# Reading an antibody interface with HypC

The target is the bacterial hydrogenase assembly protein HypC: MCLAYPGKIKKIKGDKAMVDFSGIVKEVNISLAKVKAGDYVIVHAGFAIQKMTKEDAWAAIDLFAKN

The starting binder is an antibody Fv: VH: QVQLVQSGAEVKKPGSSVKVSCKASGGAFYFAEIGWVRQAPGQGLEWVGSVITILDKANYARKFQGRVTITADKSSNIAYMELTSLRFEDTAVYYCARYEYSPPSDPGGPFSVYIGVWGQGTTVTVSS VL: QSALTQPPSASGSPGQSVTISCTGTYNDVRYSLPISWYQQHAGKVPKLMIFEVSKRASGVPDRFSGSKSGNTASLTVSGLQAEDEADYYCSSYNIKKLTTVFGGGTKLTVL

In silico complex, binder last:
Amino acid sequence: MCLAYPGKIKKIKGDKAMVDFSGIVKEVNISLAKVKAGDYVIVHAGFAIQKMTKEDAWAAIDLFAKN
Amino acid sequence: QVQLVQSGAEVKKPGSSVKVSCKASGGAFYFAEIGWVRQAPGQGLEWVGSVITILDKANYARKFQGRVTITADKSSNIAYMELTSLRFEDTAVYYCARYEYSPPSDPGGPFSVYIGVWGQGTTVTVSS
Amino acid sequence: QSALTQPPSASGSPGQSVTISCTGTYNDVRYSLPISWYQQHAGKVPKLMIFEVSKRASGVPDRFSGSKSGNTASLTVSGLQAEDEADYYCSSYNIKKLTTVFGGGTKLTVL
């Protein structure tokens, strides 16, 4: 498991969101970031800590798959 | 197996700067958090700062704010710590460290974040 | 901001138990993550012993245990052996600030 990995926000409820990590959906705390459904985020230790662009998120996912 | 190999010892004069390198092998450097911890002679461990590689996001202990810069070069898998305006009190062994984390044992509990791998240390001596 | 306070020293005879405390504000902040403990022998690199308050890192003997009560975490070394003589540090990570803090360290002496 990576320390910081991108995912896509699916559903939001309060301080939590369901986040899609390339087909695997997990609950994530979003209290540290202002996000909406469809946003890409870096998730660290169960928290969305920063938004990122779709392009940057997929570049990171692609780099992980190669390594 | 993750390994962290640091640059060699440095002797510096007060007022100068030092840049210590930390080369990571094994594991996914791009997604890592790399920290820097120092230890002055006879003293305890002191956190200097860290960087989250994918974000180029560095955070520093208040004591070092304005004097330290921590960076990561994703293409070479090397993290750097540069400390400027060196003082005698900056004499220490400087460790780089790779953070690890684990999901909670208890459902709904918090993740753990801790240091799993330490570099061998780089001695920086500030002397006239 | 967060400070972790440890006693500067602790001691025990072989076979006894010694407990090292780590007191701070990490319990009261939803963004302060669970305590970890590190052992450092003189002249050596620190080594992870305990994470998530009470979980032993791989290869750590079960005579090392961790616990928490209120804002105080404890490392207990039972069946004390000469090789346990070392410095011990607690540490906490803040996920909001992305910062780490260490306790001041406890020198454990085996008498």

Binder residues are marked HC for the heavy chain or LC for the light chain, and unmarked residues belong to HypC. Numbering runs sequentially along each chain and follows no antibody scheme. All structures and effects on binding are computed, not measured.

The site combines HypC's N-terminal segment, a helix carrying Ala60, Leu63 and Phe64, and the strands and turn from Ile42 to Gln50. In the starting design, CDR-H1 lies against the N-terminal segment and the helix, while CDR-H2 covers Ile42. CDR-H3 meets the N-terminus and the turn at Ala45 and Gly46. The light chain reaches Asp15, Ser31, Leu32 and Phe47, and both HC Glu33 and LC Tyr93 hydrogen-bond to His44.

## The helix and the Asp15 loop

What happens when HC phenylalanine 31 to leucine is combined with HC leucine 55 to isoleucine?

The variant ranks about level with the starting design, which is retained. HC Phe31 rests against Cys2, Ala4, Tyr5, Ala60 and Phe64 and shares a backbone hydrogen bond with Ala4, whereas leucine keeps only Cys2 and Phe64. HC Ile55 holds Ile42 but loses Gln50. HC Tyr30 also leaves Ala60, and the salt bridge from LC Arg30 to Asp15 disappears. The contacts do not explain why these losses are tolerated.

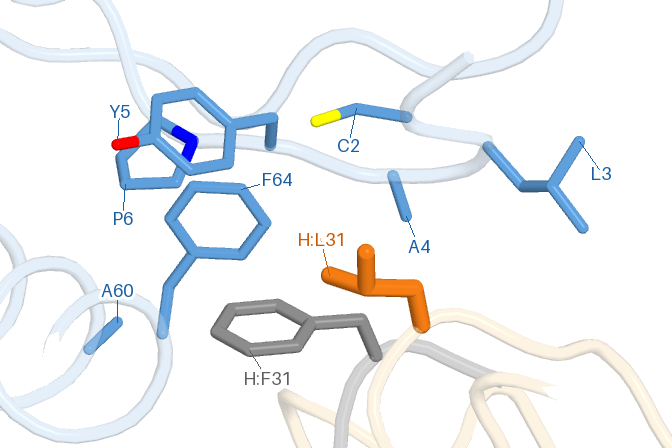
HC phenylalanine 31 to leucine, with the old side chain gray, the new one orange, and target residues including Cys2, Tyr5 and Phe64 blue. Dashes in these pictures mark polar contacts in a single prediction; the description keeps to bonds found in a majority of the models.

How does a charge reversal, LC arginine 30 to glutamate, fare?

The predicted effect is neutral, and the mutation is set aside. Arginine pairs with Asp15, while glutamate finds no lasting partner. The salt bridge therefore seems to contribute little, perhaps because water solvates the separate charges about as well.

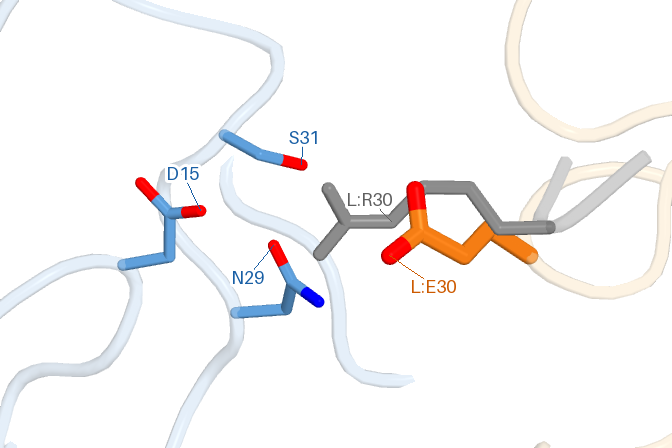
LC arginine 30 to glutamate, shown with Asp15, Asn29 and Ser31.

What does HC tyrosine 30 to isoleucine do?

The ranking is essentially unchanged, so the starting design stays. Tyrosine lies against Ala60 and Leu63, and isoleucine shifts along the helix to Leu63 and Phe64. HC Ala28 also gains Phe64, and HC Phe31 gains Pro6. This nonpolar surface appears to accept either a ring or a branched aliphatic side chain.

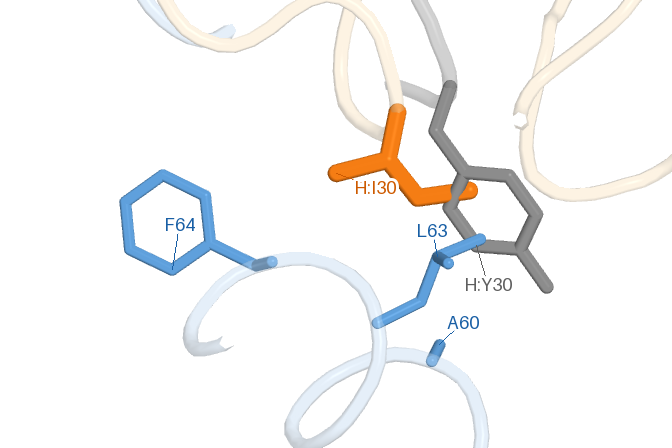
HC tyrosine 30 to isoleucine beside Ala60, Leu63 and Phe64.

What follows from pairing LC arginine 30 to histidine with LC leucine 33 to glutamate?

The modelled interface deteriorates, and the pair is dropped. Neither new residue holds a contact, so the Asp15 salt bridge and leucine's faint touch on Ala45 are gone. LC Tyr31 loses its hydrogen bond to Ser31, although HC Phe31 adds a backbone bond with Leu3. Since losing the salt bridge is tolerated elsewhere, a charge near nonpolar Ala45 is a plausible cause, but neither mutation is tested alone.

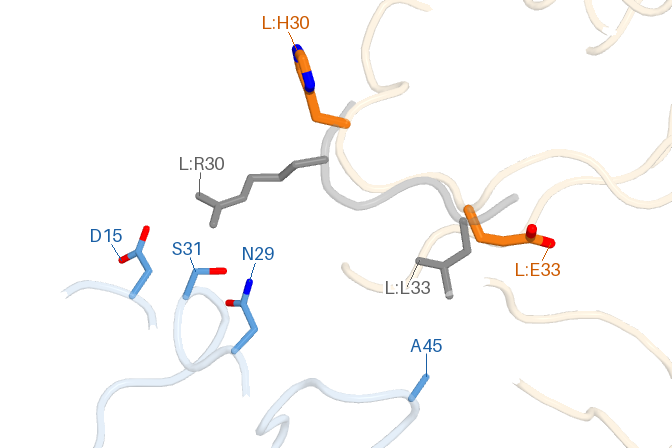
LC arginine 30 to histidine and LC leucine 33 to glutamate, with Asp15, Asn29, Ser31 and Ala45.

How does HC alanine 28 to arginine compare with the starting design?

It ranks higher and becomes the best design so far. Alanine has no stable contact with HypC. Arginine reaches Leu3, Phe64 and Asn67 and hydrogen-bonds to the backbone of the latter two. Its length probably supplies packing, while its guanidinium group suits the free carbonyl oxygens typical of a helix's C-terminal end. HC Arg28 is carried forward.

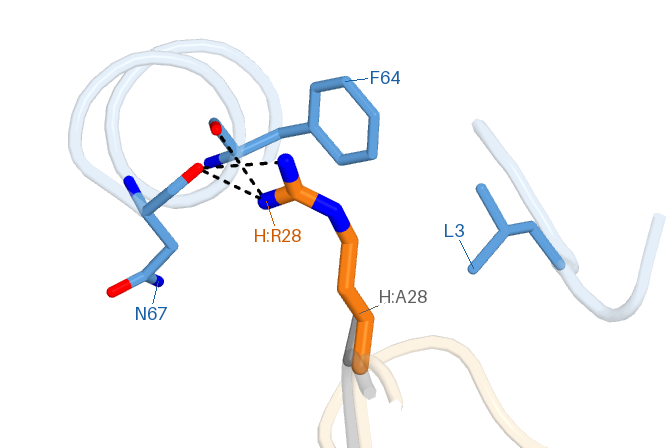
HC alanine 28 to arginine, shown with Leu3, Phe64 and Asn67.

## His44 and the surrounding nonpolar surface

What is the effect of HC proline 110 to isoleucine in CDR-H3?

It is predicted to leave binding much the same and is not adopted. Neither residue makes a lasting contact with HypC, which may explain the indifference. Elsewhere in the loop, HC Tyr101 trades Met1 for His44.

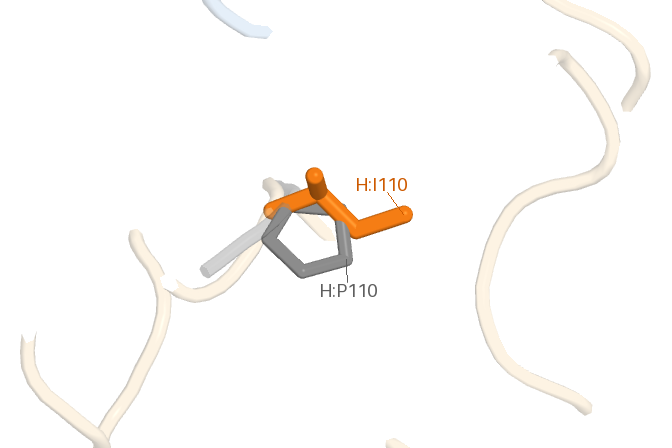
HC proline 110 to isoleucine, with no target residue near enough to be drawn.

How do HC phenylalanine 31 to isoleucine and HC phenylalanine 111 to isoleucine fare together?

This variant ranks far lower and is discarded. In the best design so far, HC Phe31 contacts Leu3, Tyr5, Ala60 and Phe64. Isoleucine keeps Phe64 and the Ala4 backbone bond, but otherwise lies against Cys2 and Ala4. HC Ile111 retains Ala45 and exchanges Gly46 for Phe47. HC Leu55 loses Gln50, while HC Glu33 and HC Ile52 settle against His44. Branched side chains may fit one or both surfaces less well than flat rings do, though the two effects cannot be separated.

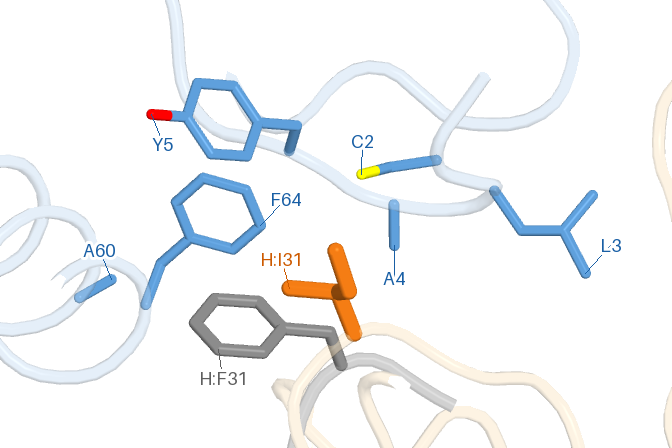
HC phenylalanine 31 to isoleucine among Cys2, Leu3, Ala4, Tyr5, Ala60 and Phe64.

What happens with LC tyrosine 93 to histidine?

The predicted effect is negative, so tyrosine stays. Its hydroxyl reaches from CDR-L3 to hydrogen-bond with His44, which the replacement only grazes. HC Ile54 also loses Ala60. Histidine can form hydrogen bonds, but it is probably too short to make this one.

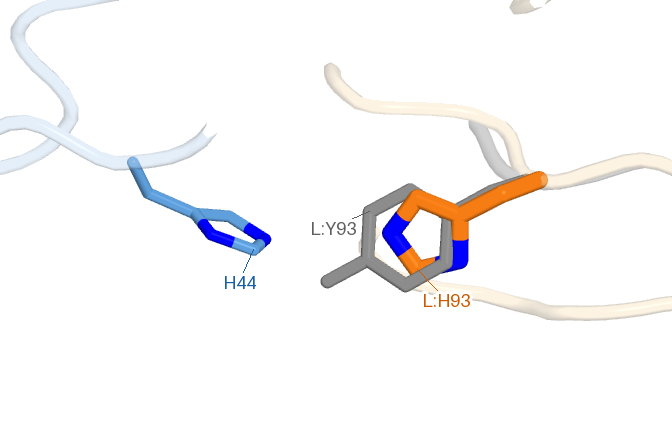
LC tyrosine 93 to histidine, shown with the target's His44.

Where does HC isoleucine 54 to phenylalanine rank?

It ranks alongside the best design so far and is not kept. Both side chains cover Ile42 and Ala60 from CDR-H2, so the larger ring finds no new partner. HC Tyr101 gains His44, but HC Phe31 loses Tyr5, Ala60 and its backbone bond with Ala4. The added bulk may simply redistribute the packing.

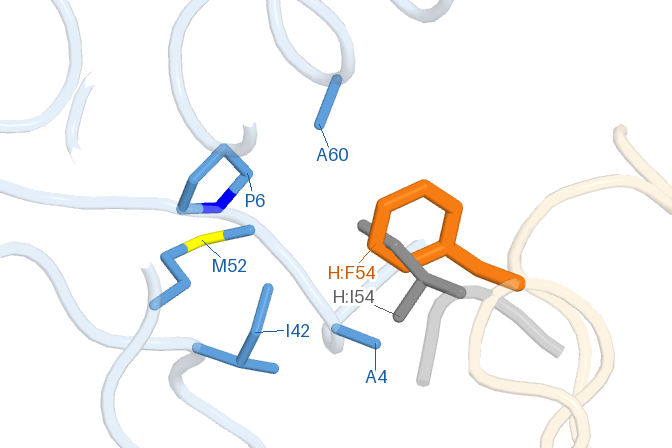
HC isoleucine 54 to phenylalanine, with Ala4, Pro6, Ile42, Met52 and Ala60.

What does LC tyrosine 93 to lysine do?

This mutation is predicted to impair binding and is rejected. The hydrogen bond to His44 disappears, and lysine makes no stable contact. HC Tyr101 leaves Met1 and Leu3 to touch and hydrogen-bond with His44, while LC Ile95 swaps Leu32 for Ala45. A flexible, charged donor apparently cannot stand in for a hydroxyl positioned by a rigid ring.

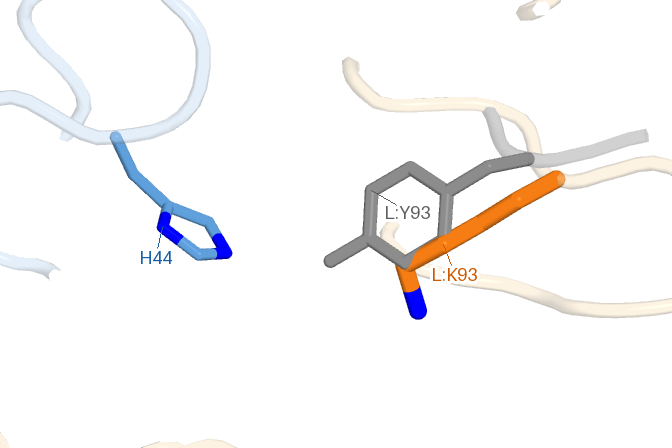
LC tyrosine 93 to lysine, shown with His44.

How does HC phenylalanine 31 to valine perform alongside HC leucine 55 to asparagine?

The pair ranks worse and is left behind. Valine keeps Leu3 and Phe64 but gives up Tyr5, Ala60 and the Ala4 backbone bond. HC Asn55 still touches Ile42 and replaces packing against Gln50 with a hydrogen bond, and HC Ile54 gains Pro6. Both mutations remove nonpolar surface, which the new contacts seem unable to offset.

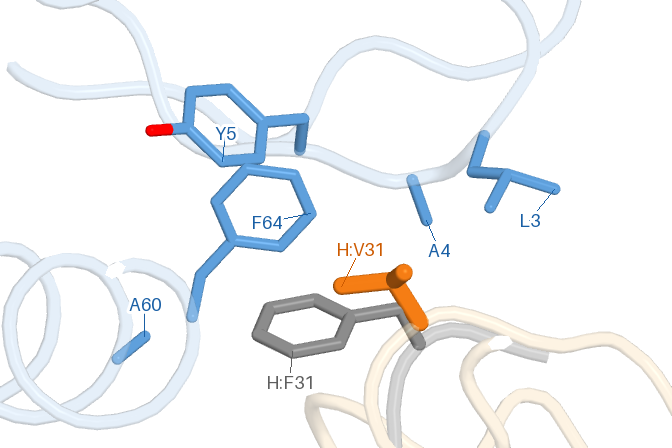
HC phenylalanine 31 to valine, with Leu3, Ala4, Tyr5, Ala60 and Phe64.

What comes of HC phenylalanine 31 to arginine together with LC tyrosine 93 to leucine?

The modelled interface deteriorates sharply, and neither mutation is kept. HC Arg31 retains only Phe64, and LC Leu93 has no hydroxyl to offer His44. HC Arg28 stops packing against Phe64, HC Ile54 moves from Ile42 and Ala60 to Leu63 and Phe64, and HC Tyr30 gains Asn67. The large decline plausibly reflects two disruptions at once: a charge on a nonpolar patch and a missing hydrogen bond.

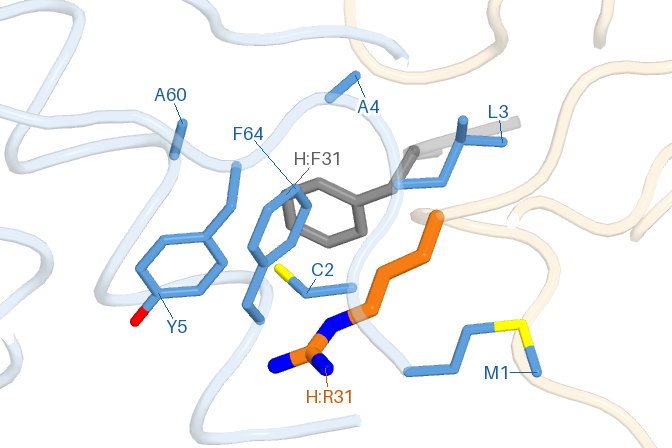
HC phenylalanine 31 to arginine, with Met1 through Tyr5, Ala60 and Phe64.

## The Ala45 turn, Phe47 and the N-terminal segment

What is the result of HC glutamate 100 to aspartate plus LC tyrosine 31 to phenylalanine?

No clear change in binding is predicted, so the best design so far stands. LC Phe31 loses the hydrogen bond to Ser31 but preserves the ring's packing against Leu32 and Phe47. HC Asp100 brushes Cys2, where glutamate has no lasting contact. The hydroxyl of LC Tyr31 looks dispensable, at least in this pairing.

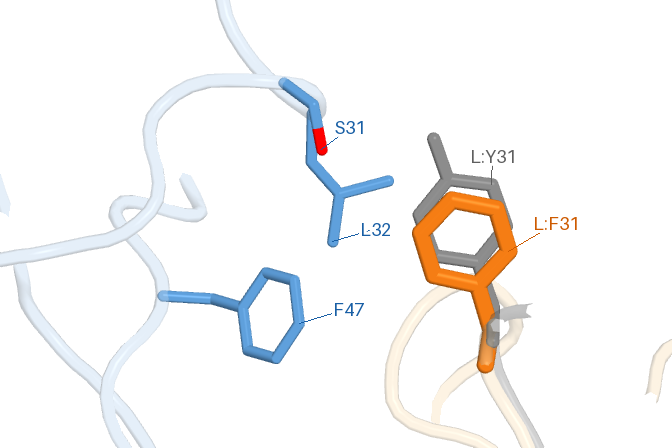
LC tyrosine 31 to phenylalanine beside Ser31, Leu32 and Phe47.

How does the design respond to HC tyrosine 30 to glutamine with HC phenylalanine 111 to leucine?

It ranks lower, and both aromatic residues stay. Glutamine keeps Leu63 but loses Ala60, while leucine keeps Ala45 but loses Gly46. HC Ile54 also leaves Ile42, and HC Phe31 gains Leu63. Both aliphatic replacements of HC Phe111 lose Gly46, suggesting that a ring lies better over glycine's exposed backbone. The cost could equally come from placing polar glutamine against the helix.

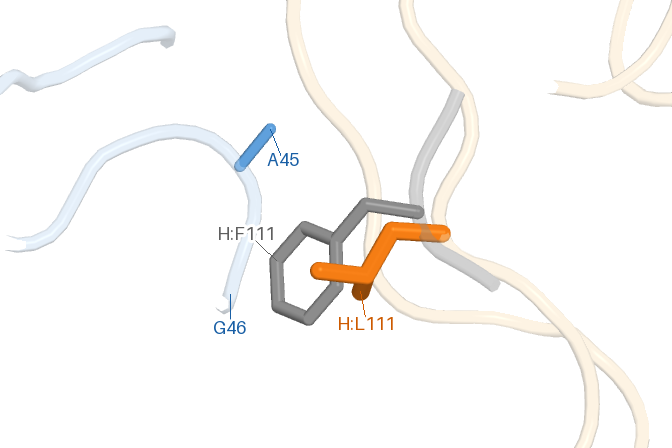
HC phenylalanine 111 to leucine, with Ala45 and Gly46.

What does HC phenylalanine 31 to leucine do on its own?

The predicted effect is negative, and phenylalanine remains. Leucine holds Phe64 but loses Leu3, Tyr5, Ala60 and the Ala4 backbone bond. HC Tyr30 gains Phe64 and Asn67, while HC Arg28 loses its hydrogen bond to the Phe64 backbone. The same mutation is tolerated in the first variant, which has HC Ala28 and HC Ile55. Its cost therefore seems to depend on context, perhaps including disturbance of the arginine.

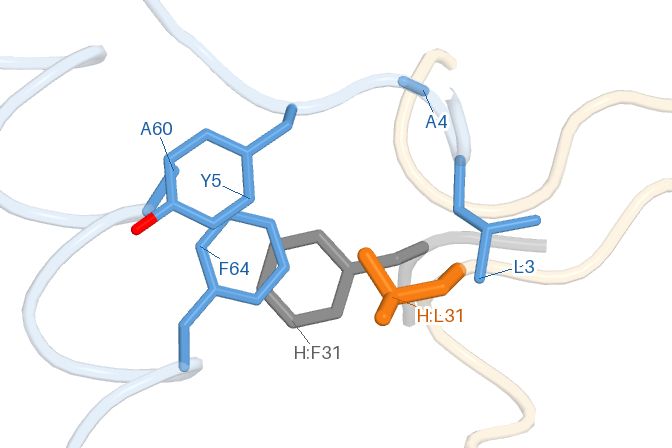
HC phenylalanine 31 to leucine, with Leu3, Ala4, Tyr5, Ala60 and Phe64.

What happens when HC arginine 28 to alanine accompanies LC isoleucine 95 to valine?

Together they are predicted to impair binding, and they are not adopted. Alanine gives up all of arginine's contacts with Leu3, Phe64 and Asn67. LC Ile95 spans Leu32, His44, Phe47 and Ile49, whereas valine reaches only Phe47. Undoing the earlier gain probably contributes, so valine's own share is uncertain.

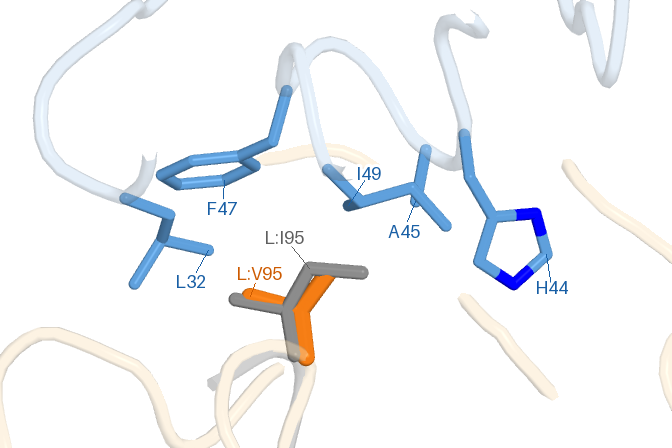
LC isoleucine 95 to valine, with Leu32, His44, Ala45, Phe47 and Ile49.

How does HC tyrosine 101 to glutamate fare with LC proline 34 to glycine?

The modelled interface improves, and both mutations are kept. HC Tyr101 lies against Met1, Cys2, Leu3 and Ala45 and hydrogen-bonds to the Leu3 backbone. Glutamate keeps Cys2 and bonds instead to the Ala45 backbone, presumably through the amide NH. Neither LC Pro34 nor LC Gly34 holds a target contact, but neighbouring LC Leu33 now meets Phe47. The gain may come from the new hydrogen bond, from glycine letting CDR-L1 settle, or from both.

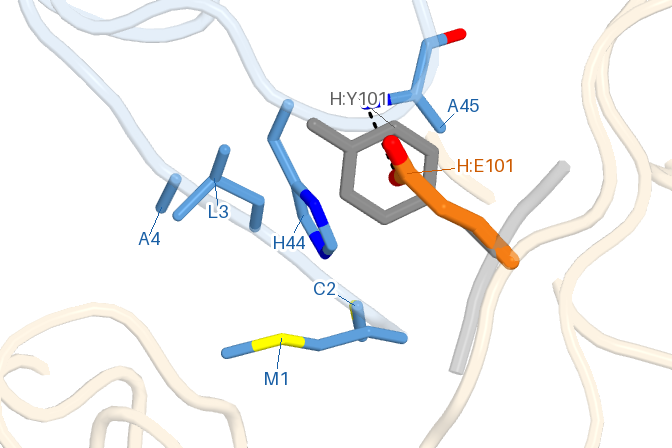
HC tyrosine 101 to glutamate, with Met1 through Ala4, His44 and Ala45.

## The whole interface

The best design overall carries HC alanine 28 to arginine, HC tyrosine 101 to glutamate and LC proline 34 to glycine: VH: QVQLVQSGAEVKKPGSSVKVSCKASGGRFYFAEIGWVRQAPGQGLEWVGSVITILDKANYARKFQGRVTITADKSSNIAYMELTSLRFEDTAVYYCARYEESPPSDPGGPFSVYIGVWGQGTTVTVSS VL: QSALTQPPSASGSPGQSVTISCTGTYNDVRYSLGISWYQQHAGKVPKLMIFEVSKRASGVPDRFSGSKSGNTASLTVSGLQAEDEADYYCSSYNIKKLTTVFGGGTKLTVL

It ranks far higher than the starting design, and its interface is predicted with confidence.

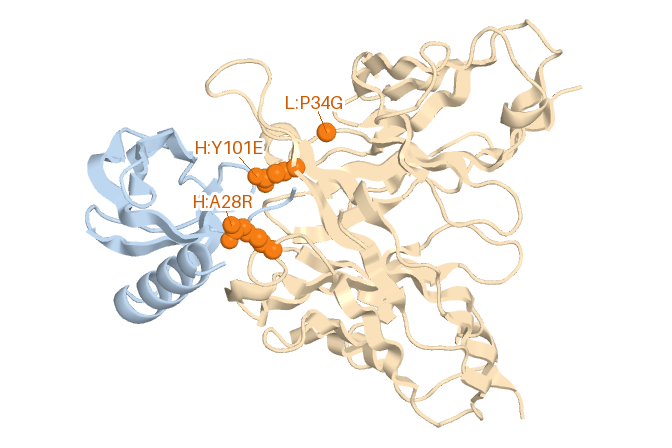
The final complex, with HypC pale blue, the binder pale orange, and side chains that differ from the start as orange spheres.

The predictions favor a binder that covers HypC's nonpolar patches and adds well-placed hydrogen bonds. Single mutations give the clearest support to three positions: HC Arg28 as a long donor reaching the backbone at the helix end, HC Phe31 as a ring spanning the N-terminal segment and helix, and LC Tyr93 with its hydroxyl at His44.

Around Ala45 and Phe47, the evidence comes from paired mutations and is less certain. It favors HC Glu101 together with LC Gly34, a ring at HC 111, and nonpolar side chains such as LC Leu33 and LC Ile95. There appears to be room for other hydrophobic residues at HC 30 and HC 54, and little need for the Asp15 salt bridge or the Ser31 hydrogen bond.

The predictions argue against shortening HC Arg28, replacing LC Tyr93, or putting a smaller or charged residue at HC 31 once HC Arg28 is present. The steepest predicted losses come from giving up the HC Phe31 ring together with either HC Phe111 or LC Tyr93.